This site asks a binder to cover exposed hydrophobic side chains on a set of strands and a neighbouring helix while satisfying the charges and backbone groups around them. Burying nonpolar surface is favorable, but burying a polar group without a partner is costly. The target is a type II toxin-antitoxin system HicA family toxin from Planctomycetia, and the binder is an antibody Fv.

Target sequence: MASKTTNRLLRGLLLSLGFKKQAVVDNNYRVFRHAESDCVAILPDNRDDHPARQADIAGLRDYLHQTGHLSEEEFDTYLRDGILPAA

Starting design: VH: DVKLVESGGGLVKLGGSLKLSCAASGFTLRYIEMSWVRQTPEKRLELVATIDGFYSFTYHPDTMKGRFTISRDNAKNTLYLQMSSLKSEDTALYYCARRDNRKGSYLEYWGQGTTLTVSS VL: DVVMTQTPLSLPVSLGDPASISCRSSQSLLDDDGKNTLHWYLQKPGQSPKLLIYKVSKRASGVPDKFSGSGSGTDFTLKISRVEAEDQGVYFCSQYVLFHYTFGGGTKLEIK

The predicted pose of the binder on its target:
Amino acid sequence: MASKTTNRLLRGLLLSLGFKKQAVVDNNYRVFRHAESDCVAILPDNRDDHPARQADIAGLRDYLHQTGHLSEEEFDTYLRDGILPAA
Amino acid sequence: DVKLVESGGGLVKLGGSLKLSCAASGFTLRYIEMSWVRQTPEKRLELVATIDGFYSFTYHPDTMKGRFTISRDNAKNTLYLQMSSLKSEDTALYYCARRDNRKGSYLEYWGQGTTLTVSS
Amino acid sequence: DVVMTQTPLSLPVSLGDPASISCRSSQSLLDDDGKNTLHWYLQKPGQSPKLLIYKVSKRASGVPDKFSGSGSGTDFTLKISRVEAEDQGVYFCSQYVLFHYTFGGGTKLEIK
Repeated sequence: MASKTTNRLLRGLLLSLGFKKQAVVDNNYRVFRHAESDCVAILPDNRDDHPARQADIAGLRDYLHQTGHLSEEEFDTYLRDGILPAA
Repeated sequence: DVKLVESGGGLVKLGGSLKLSCAASGFTLRYIEMSWVRQTPEKRLELVATIDGFYSFTYHPDTMKGRFTISRDNAKNTLYLQMSSLKSEDTALYYCARRDNRKGSYLEYWGQGTTLTVSS
Repeated sequence: DVVMTQTPLSLPVSLGDPASISCRSSQSLLDDDGKNTLHWYLQKPGQSPKLLIYKVSKRASGVPDKFSGSGSGTDFTLKISRVEAEDQGVYFCSQYVLFHYTFGGGTKLEIK
């Protein structure tokens, strides 16, 4: 099996992009606020070491692209290699 | 180009219901925070509701709770506002709006609005 | 909710004169990062609101430097150094916290 994208990896991406964890708005979700813009990303409160759902991966990929925080290519590189482009 | 077009406004009786639509183009509505903001005849701006980008959680002022429901249809790239138990104070121009996501927490894109008039 | 109070509500100004608009919030807008989430919009007659100033003092793209914003915490000011006819409209301050926007009552600026 190829490597699996975990929930920890998705959360780590948001933190690396300048999002900060907020108090949980709902006990099933984690809320992240982007410090510069105050925009908010929400991920399910699933276990860190579990595989991320494909819908969450696709959703975050689209969100980051549409909001201009990360290109689709950069997202895919991060999931594969753990590498972000210089800011 | 980002474009937002509201529709569905009109004249409605006191206590009635109406559903507003906002067609989005130039971006994928799914995963994007969107809001309905109304402008009263006195020109005051009031948030009606916000829907988050991921799981369709809705947020609204206490005065709007229970009467208004924001929703979206991702297949149609369309935002909705379902309104019920309408009161005369709900008479307003209703805007669909999208926030900026890079520089600040302000509403960057606004439609031209659709007018709701609630008659007594 | 954070209440935003704007003064004055009506601001008649002679052409070429300066103008000043005050906005006060019921709670401090200073976040944990030392930033204030206070923005200003201008709505010209017949148009939708358009961003003028963001994060207290930063001018939106295309906004001339005659517009300046200042303040911190709960008290904020928008200044226009020389009012022209194209500056007429309704000015709004606003704030944002976790999906919730609140707006000041608006200030109608008119050339008298």

All structures and binding outcomes here are computed rather than measured. HC and LC mark the binder's heavy and light chains, each numbered sequentially; residues without a chain label belong to the target. The starting design is the first lead.

## Mutant 1

Changing HC tyrosine 55 to leucine and HC arginine 102 to glutamine gives a far poorer predicted binder. HC Tyr55 lies against Tyr29, Ile42, Leu43 and Pro44 and hydrogen-bonds to Asp56, while HC Arg102 touches Gly68. Leucine cannot make that bond, a possible cause, but the mutant has no reliable modelled placement.

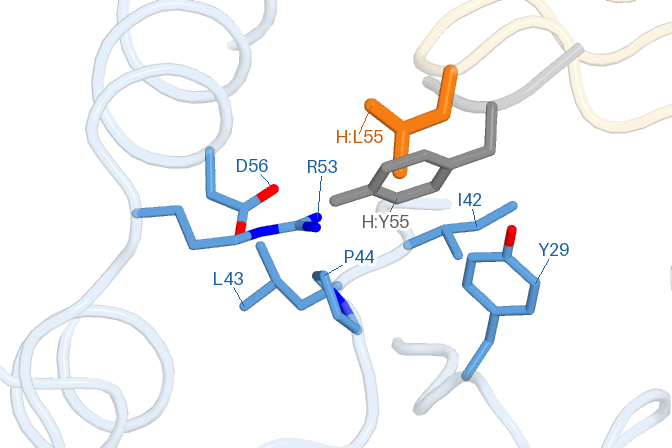
HC tyrosine 55 to leucine near Tyr29, Ile42 and Asp56, with the old side chain gray, the new orange and target residues blue. In every panel, a dashed line is a polar contact in that particular model; only those that persist from model to model count as bonds in the text.

## Mutant 2

With HC tyrosine 59 to phenylalanine and HC serine 105 to asparagine, predicted affinity is lower. In the current lead, HC Tyr59 contacts Val25, and HC Ser105 meets Asp38 and bonds backbone to backbone with Ser37. The new complex is too uncertain to show what changes.

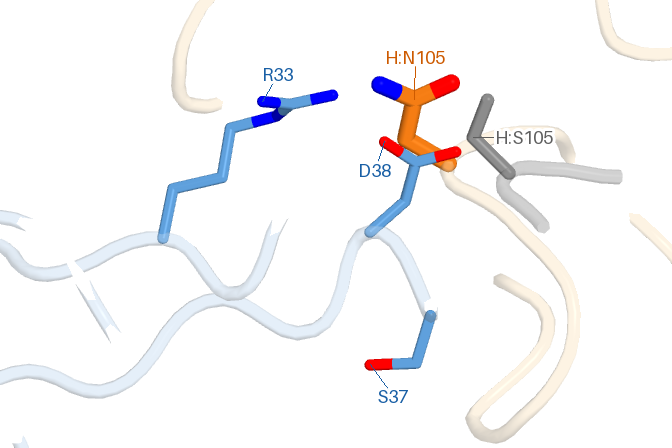
HC serine 105 to asparagine beside Arg33, Ser37 and Asp38.

## Mutant 3

HC isoleucine 32 to valine plus HC arginine 99 to valine makes predicted affinity much lower. HC Ile32 rests on Gln66, and HC Arg99 hydrogen-bonds to the backbone of Ser37 and Asp38. No dependable structure emerges, but valine's side chain cannot replace those bonds.

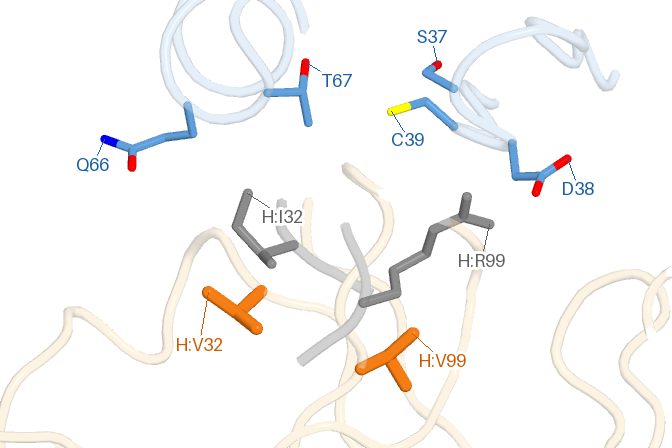
HC arginine 99 to valine and isoleucine 32 to valine, with Ser37, Asp38 and Gln66.

## Mutant 4

HC phenylalanine 54 to tyrosine with HC serine 105 to glycine leaves predicted affinity about the same. The ring still meets Ile42, Leu60 and Tyr63. Backbone bonds from HC 105 and HC Asn101 disappear, perhaps offset as LC Asp31 reaches Arg33 and LC Leu98 reaches Val40. The starting design remains the current lead.

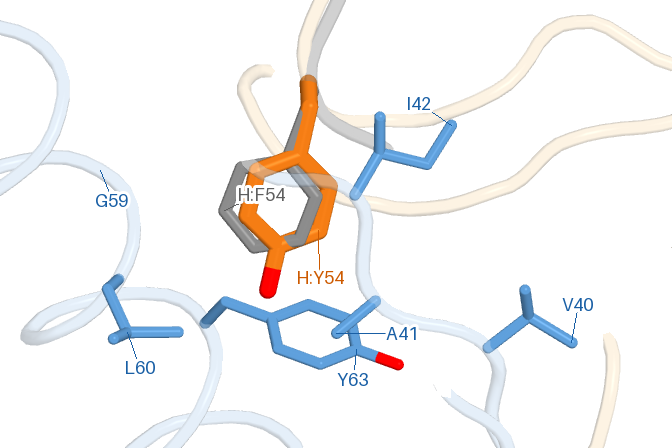
HC phenylalanine 54 to tyrosine among Ile42, Leu60 and Tyr63.

## Mutant 5

Combining HC tyrosine 31 to asparagine, HC tyrosine 55 to glycine and HC arginine 99 to lysine yields a far poorer predicted binder. This removes the rings lying on Gly59, Asp62 and Tyr63 and beside Ile42, and shortens the donor to Ser37 and Asp38. Without a trustworthy complex, the cause stays open.

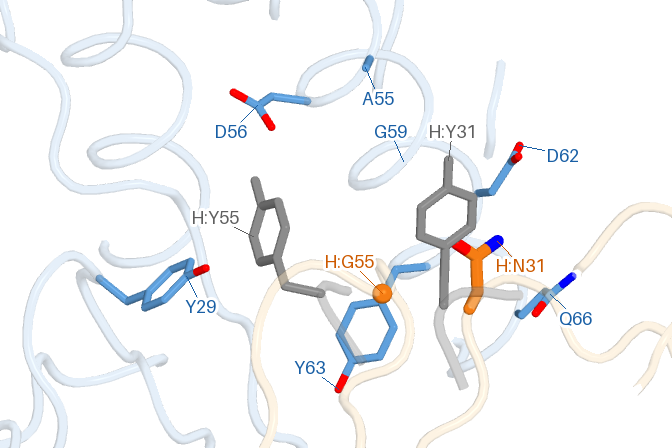
HC tyrosine 31 to asparagine and tyrosine 55 to glycine, with Tyr29, Asp56 and Tyr63.

## Mutant 6

HC arginine 102 to lysine with HC serine 105 to alanine gives a better predicted binder, which becomes the current lead. Lysine gives up Gly68; alanine keeps Asp38 but loses the Ser37 bond. The surrounding shifts of mutant 4 recur, and the HC Arg30 backbone now bonds to Gln66. The benefit may therefore come from a resettled interface.

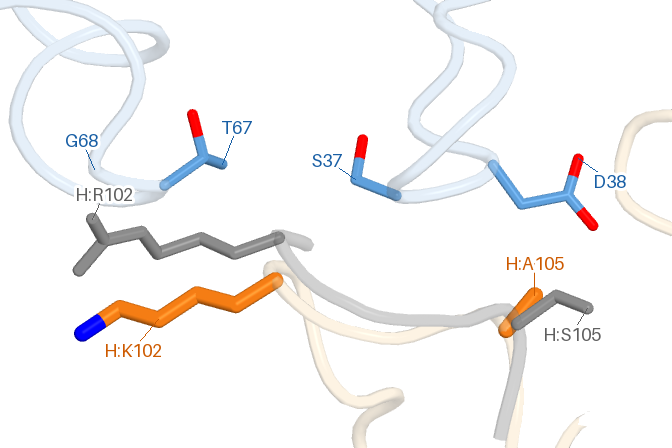
HC arginine 102 to lysine and serine 105 to alanine, with Ser37, Asp38 and Gly68.

## Mutant 7

After HC tyrosine 31 to glycine and HC serine 56 to asparagine, predicted affinity is higher, and both substitutions carry forward. Glycine only grazes the helix that tyrosine lay against, and HC 56 has no stable partner before or after. These contacts do not explain the gain.

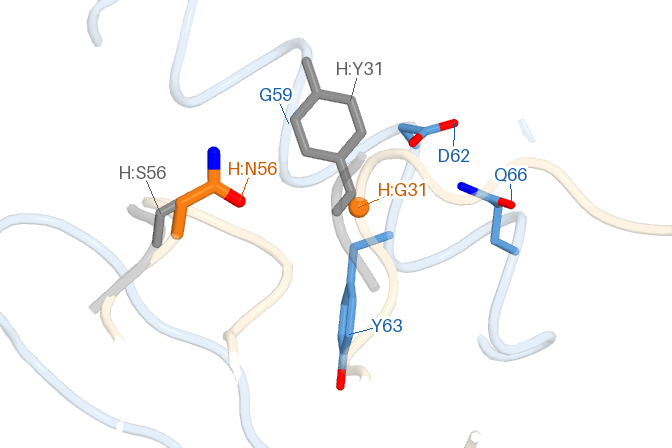
HC tyrosine 31 to glycine and serine 56 to asparagine, with Asp62, Tyr63 and Gln66.

## Mutant 8

The mutant carrying HC tyrosine 55 to phenylalanine and HC asparagine 101 to isoleucine is a far poorer predicted binder. Phenylalanine leaves Tyr29 and touches Asp56 without a hydroxyl to bond to it, which may leave that carboxylate poorly satisfied. Isoleucine keeps Thr67 but loses Cys39, and may contribute too.

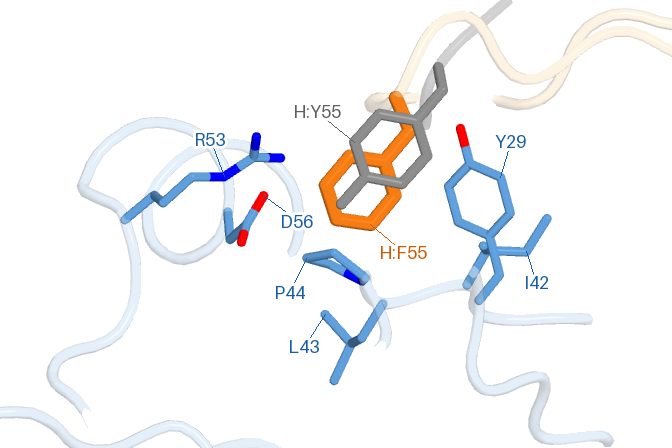
HC tyrosine 55 to phenylalanine near Tyr29, Ile42 and Asp56.

## Mutant 9

HC threonine 28 to histidine and LC phenylalanine 99 to isoleucine together lower predicted affinity sharply. HC His28 gains a backbone bond to Gln66, but LC 99 loses Val40 and HC Phe54 loses Ile42. Thinner coverage of the hydrophobic strand is a plausible reason.

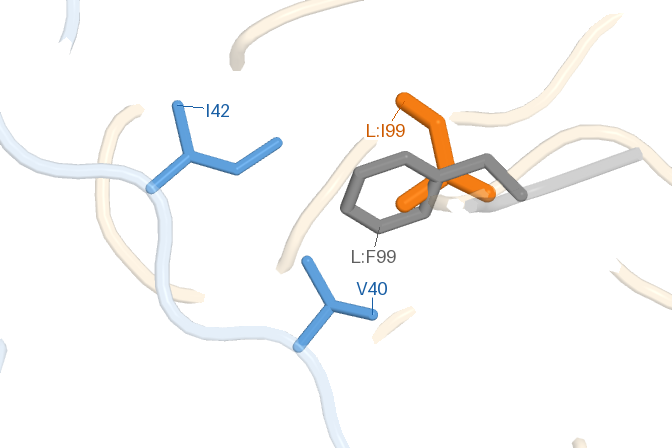
LC phenylalanine 99 to isoleucine beside Val40 and Ile42.

## Mutant 10

With HC tyrosine 55 to glycine and HC lysine 102 to arginine, the design is a poorer predicted binder. HC 102 stays marginal either way. Glycine abandons Tyr29, Ile42 and Asp56, and neighbouring residues also lose their hold on Tyr29 and Ile42, suggesting that the tyrosine supports its loop.

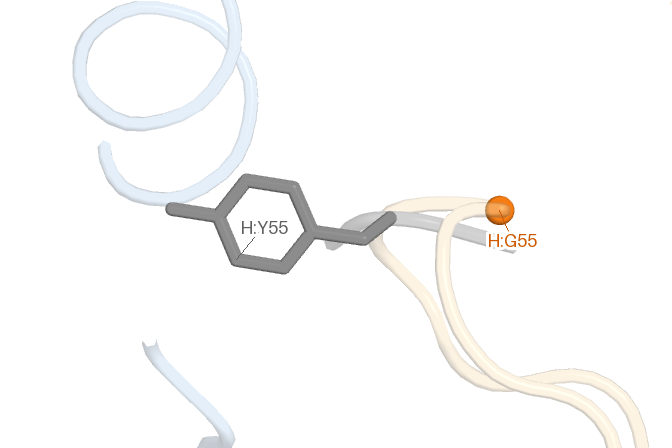
HC tyrosine 55 to glycine, with the old binder laid onto the new pose and no target residue near enough to draw.

## Mutant 11

HC phenylalanine 54 to glutamine, HC tyrosine 59 to lysine and LC lysine 35 to asparagine produce higher predicted affinity, and all three enter the current lead. Glutamine loses Leu60 but retains Ala41, Ile42 and Tyr63, and adds a hydrogen bond to the Ile42 backbone. An amide can satisfy a strand's backbone where a phenyl ring cannot. The other new residues make little or no contact, so this bond is an attractive explanation, though it is not tested alone.

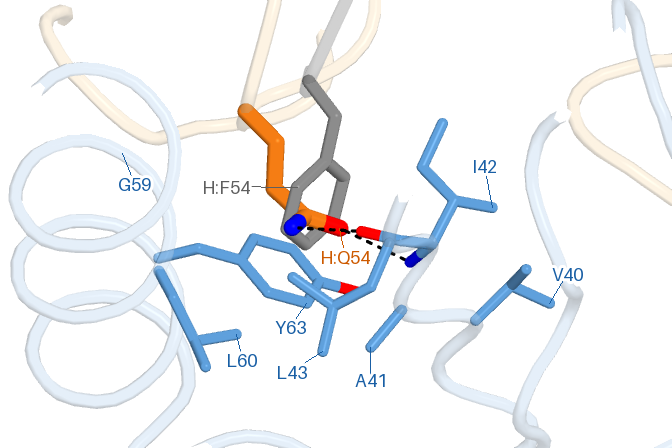
HC phenylalanine 54 to glutamine among Ala41, Ile42 and Tyr63.

## Mutant 12

Changing HC glycine 31 to tyrosine and HC glutamine 54 to phenylalanine makes predicted affinity far lower. The restored rings reach Gly59, Asp62 and Leu60, but the Ile42 backbone bond vanishes. At least one of the replaced residues evidently matters, and extra aromatic contact does not compensate.

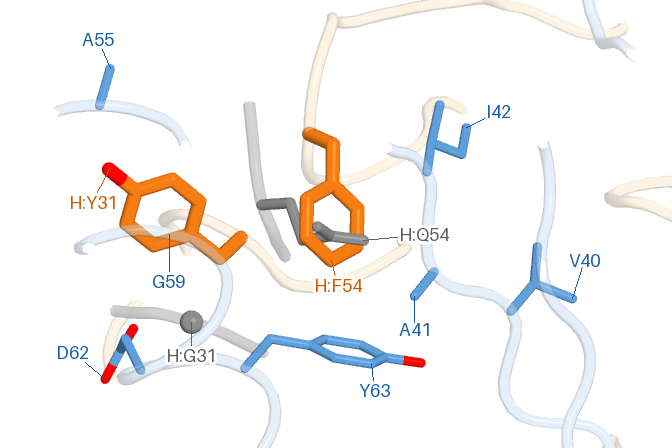
HC glutamine 54 to phenylalanine and glycine 31 to tyrosine, with Ile42, Gly59 and Asp62.

## Mutant 13

LC aspartate 31 to methionine, LC tyrosine 96 to glutamate and LC leucine 98 to tyrosine give a much poorer predicted binder. Methionine forfeits a salt bridge to Arg33. Glutamate loses contact with Asp38, possibly through repulsion, and the new tyrosine bonds to Gln22 but leaves Val40. The bridge from LC Asp33 to Lys20 also breaks.

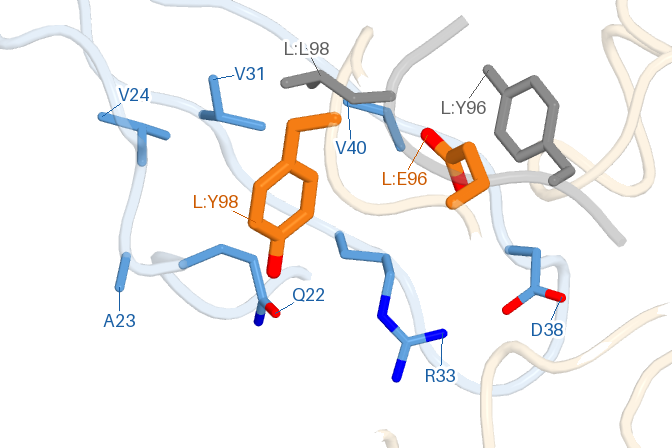
LC leucine 98 to tyrosine and tyrosine 96 to glutamate, with Gln22, Asp38 and Val40.

## Mutant 14

For HC alanine 105 to lysine with LC aspartate 33 to glutamate, predicted affinity is far lower. In the current lead, the alanine sits against Asp38 and the aspartate pairs with Lys20. Both new charges look complementary, so added length may be the difficulty, but the model cannot place this mutant reliably.

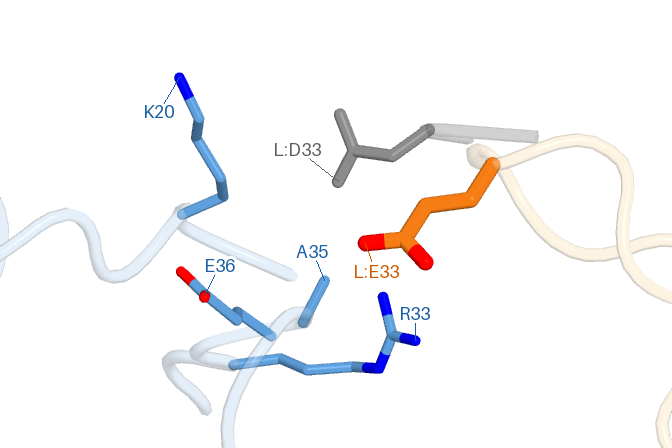
LC aspartate 33 to glutamate near Lys20 and Ala35.

## Mutant 15

HC glycine 53 to tyrosine plus LC leucine 98 to histidine makes a poorer predicted binder. Histidine retains Val31 and Val40. Where glycine only brushes Tyr63, tyrosine covers Ala41, Gly59 and Tyr63 and bonds to the Ile42 backbone. HC Gln54, however, loses its packing on Ala41, Ile42 and Tyr63, so the ring seems to displace its neighbour.

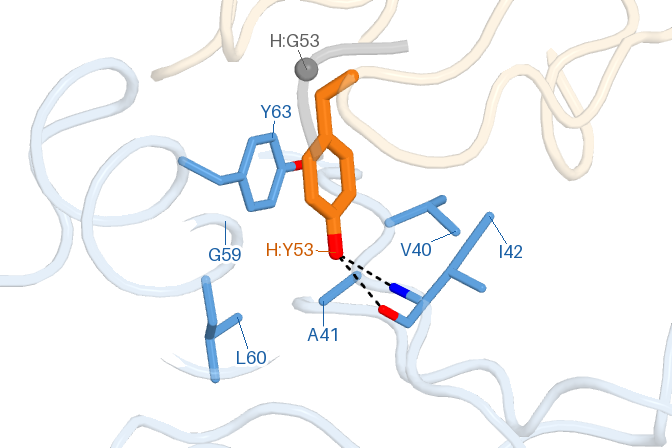
HC glycine 53 to tyrosine among Ala41, Ile42 and Tyr63.

## Mutant 16

With HC glycine 31 to glutamate and LC leucine 98 to tyrosine, predicted affinity is much lower. Glutamate puts negative charge near Asp62, and tyrosine may fit Val31 and Val40 less well than leucine. Both ideas are tentative, since no credible binding geometry results.

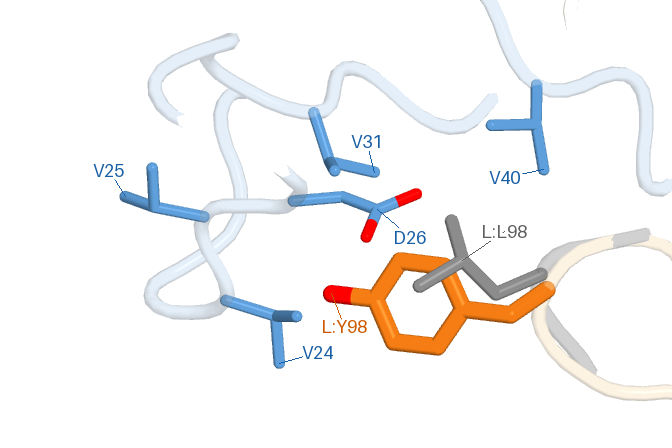
LC leucine 98 to tyrosine, laid onto the earlier design's pose near Val24, Val31 and Val40.

## What the target asks for

Mutant 11 is the best design overall and a far better predicted binder than the start, with a confidently modelled interface. It carries HC Gly31, HC Gln54, HC Asn56, HC Lys59, HC Lys102, HC Ala105 and LC Asn35.

Final design: VH: DVKLVESGGGLVKLGGSLKLSCAASGFTLRGIEMSWVRQTPEKRLELVATIDGQYNFTKHPDTMKGRFTISRDNAKNTLYLQMSSLKSEDTALYYCARRDNKKGAYLEYWGQGTTLTVSS VL: DVVMTQTPLSLPVSLGDPASISCRSSQSLLDDDGNNTLHWYLQKPGQSPKLLIYKVSKRASGVPDKFSGSGSGTDFTLKISRVEAEDQGVYFCSQYVLFHYTFGGGTKLEIK

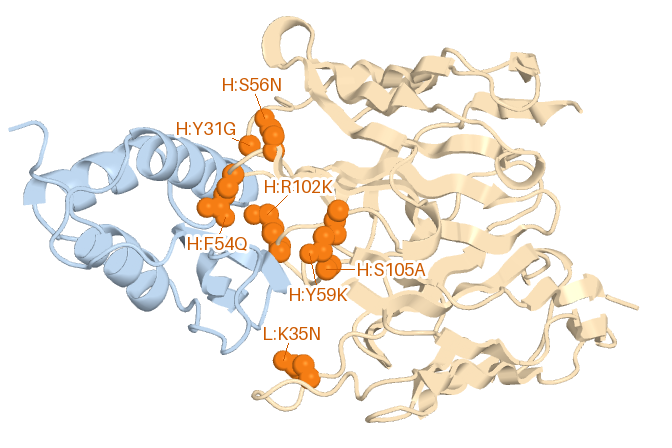
The final complex, with the target pale blue, the binder pale orange and side chains that differ from the start as orange spheres.

Because every mutant combines substitutions, preferences at single positions are inferences. The predictions favor hydrophobic cover over Tyr29, Val31, Val40 and Ile42, supplied by HC Tyr55, HC Phe57, LC Leu98 and LC Phe99. They also favor well-placed hydrogen bonds: the HC Tyr55 hydroxyl to Asp56, the HC Gln54 amide to the Ile42 backbone, and HC Arg99 to the backbone of Ser37 and Asp38. At the rim, aspartates at LC 31 and LC 33 meet Arg33 and Lys20, while the backbone of HC 28 and HC 30 holds Gln66.

Small residues are preferred at HC 31, HC 53 and HC 105. The predictions disfavor trimming HC Tyr55 or LC Phe99, replacing HC Arg99, placing acids near Asp38 or Asp62, and adding bulk that takes over a neighbour's contacts.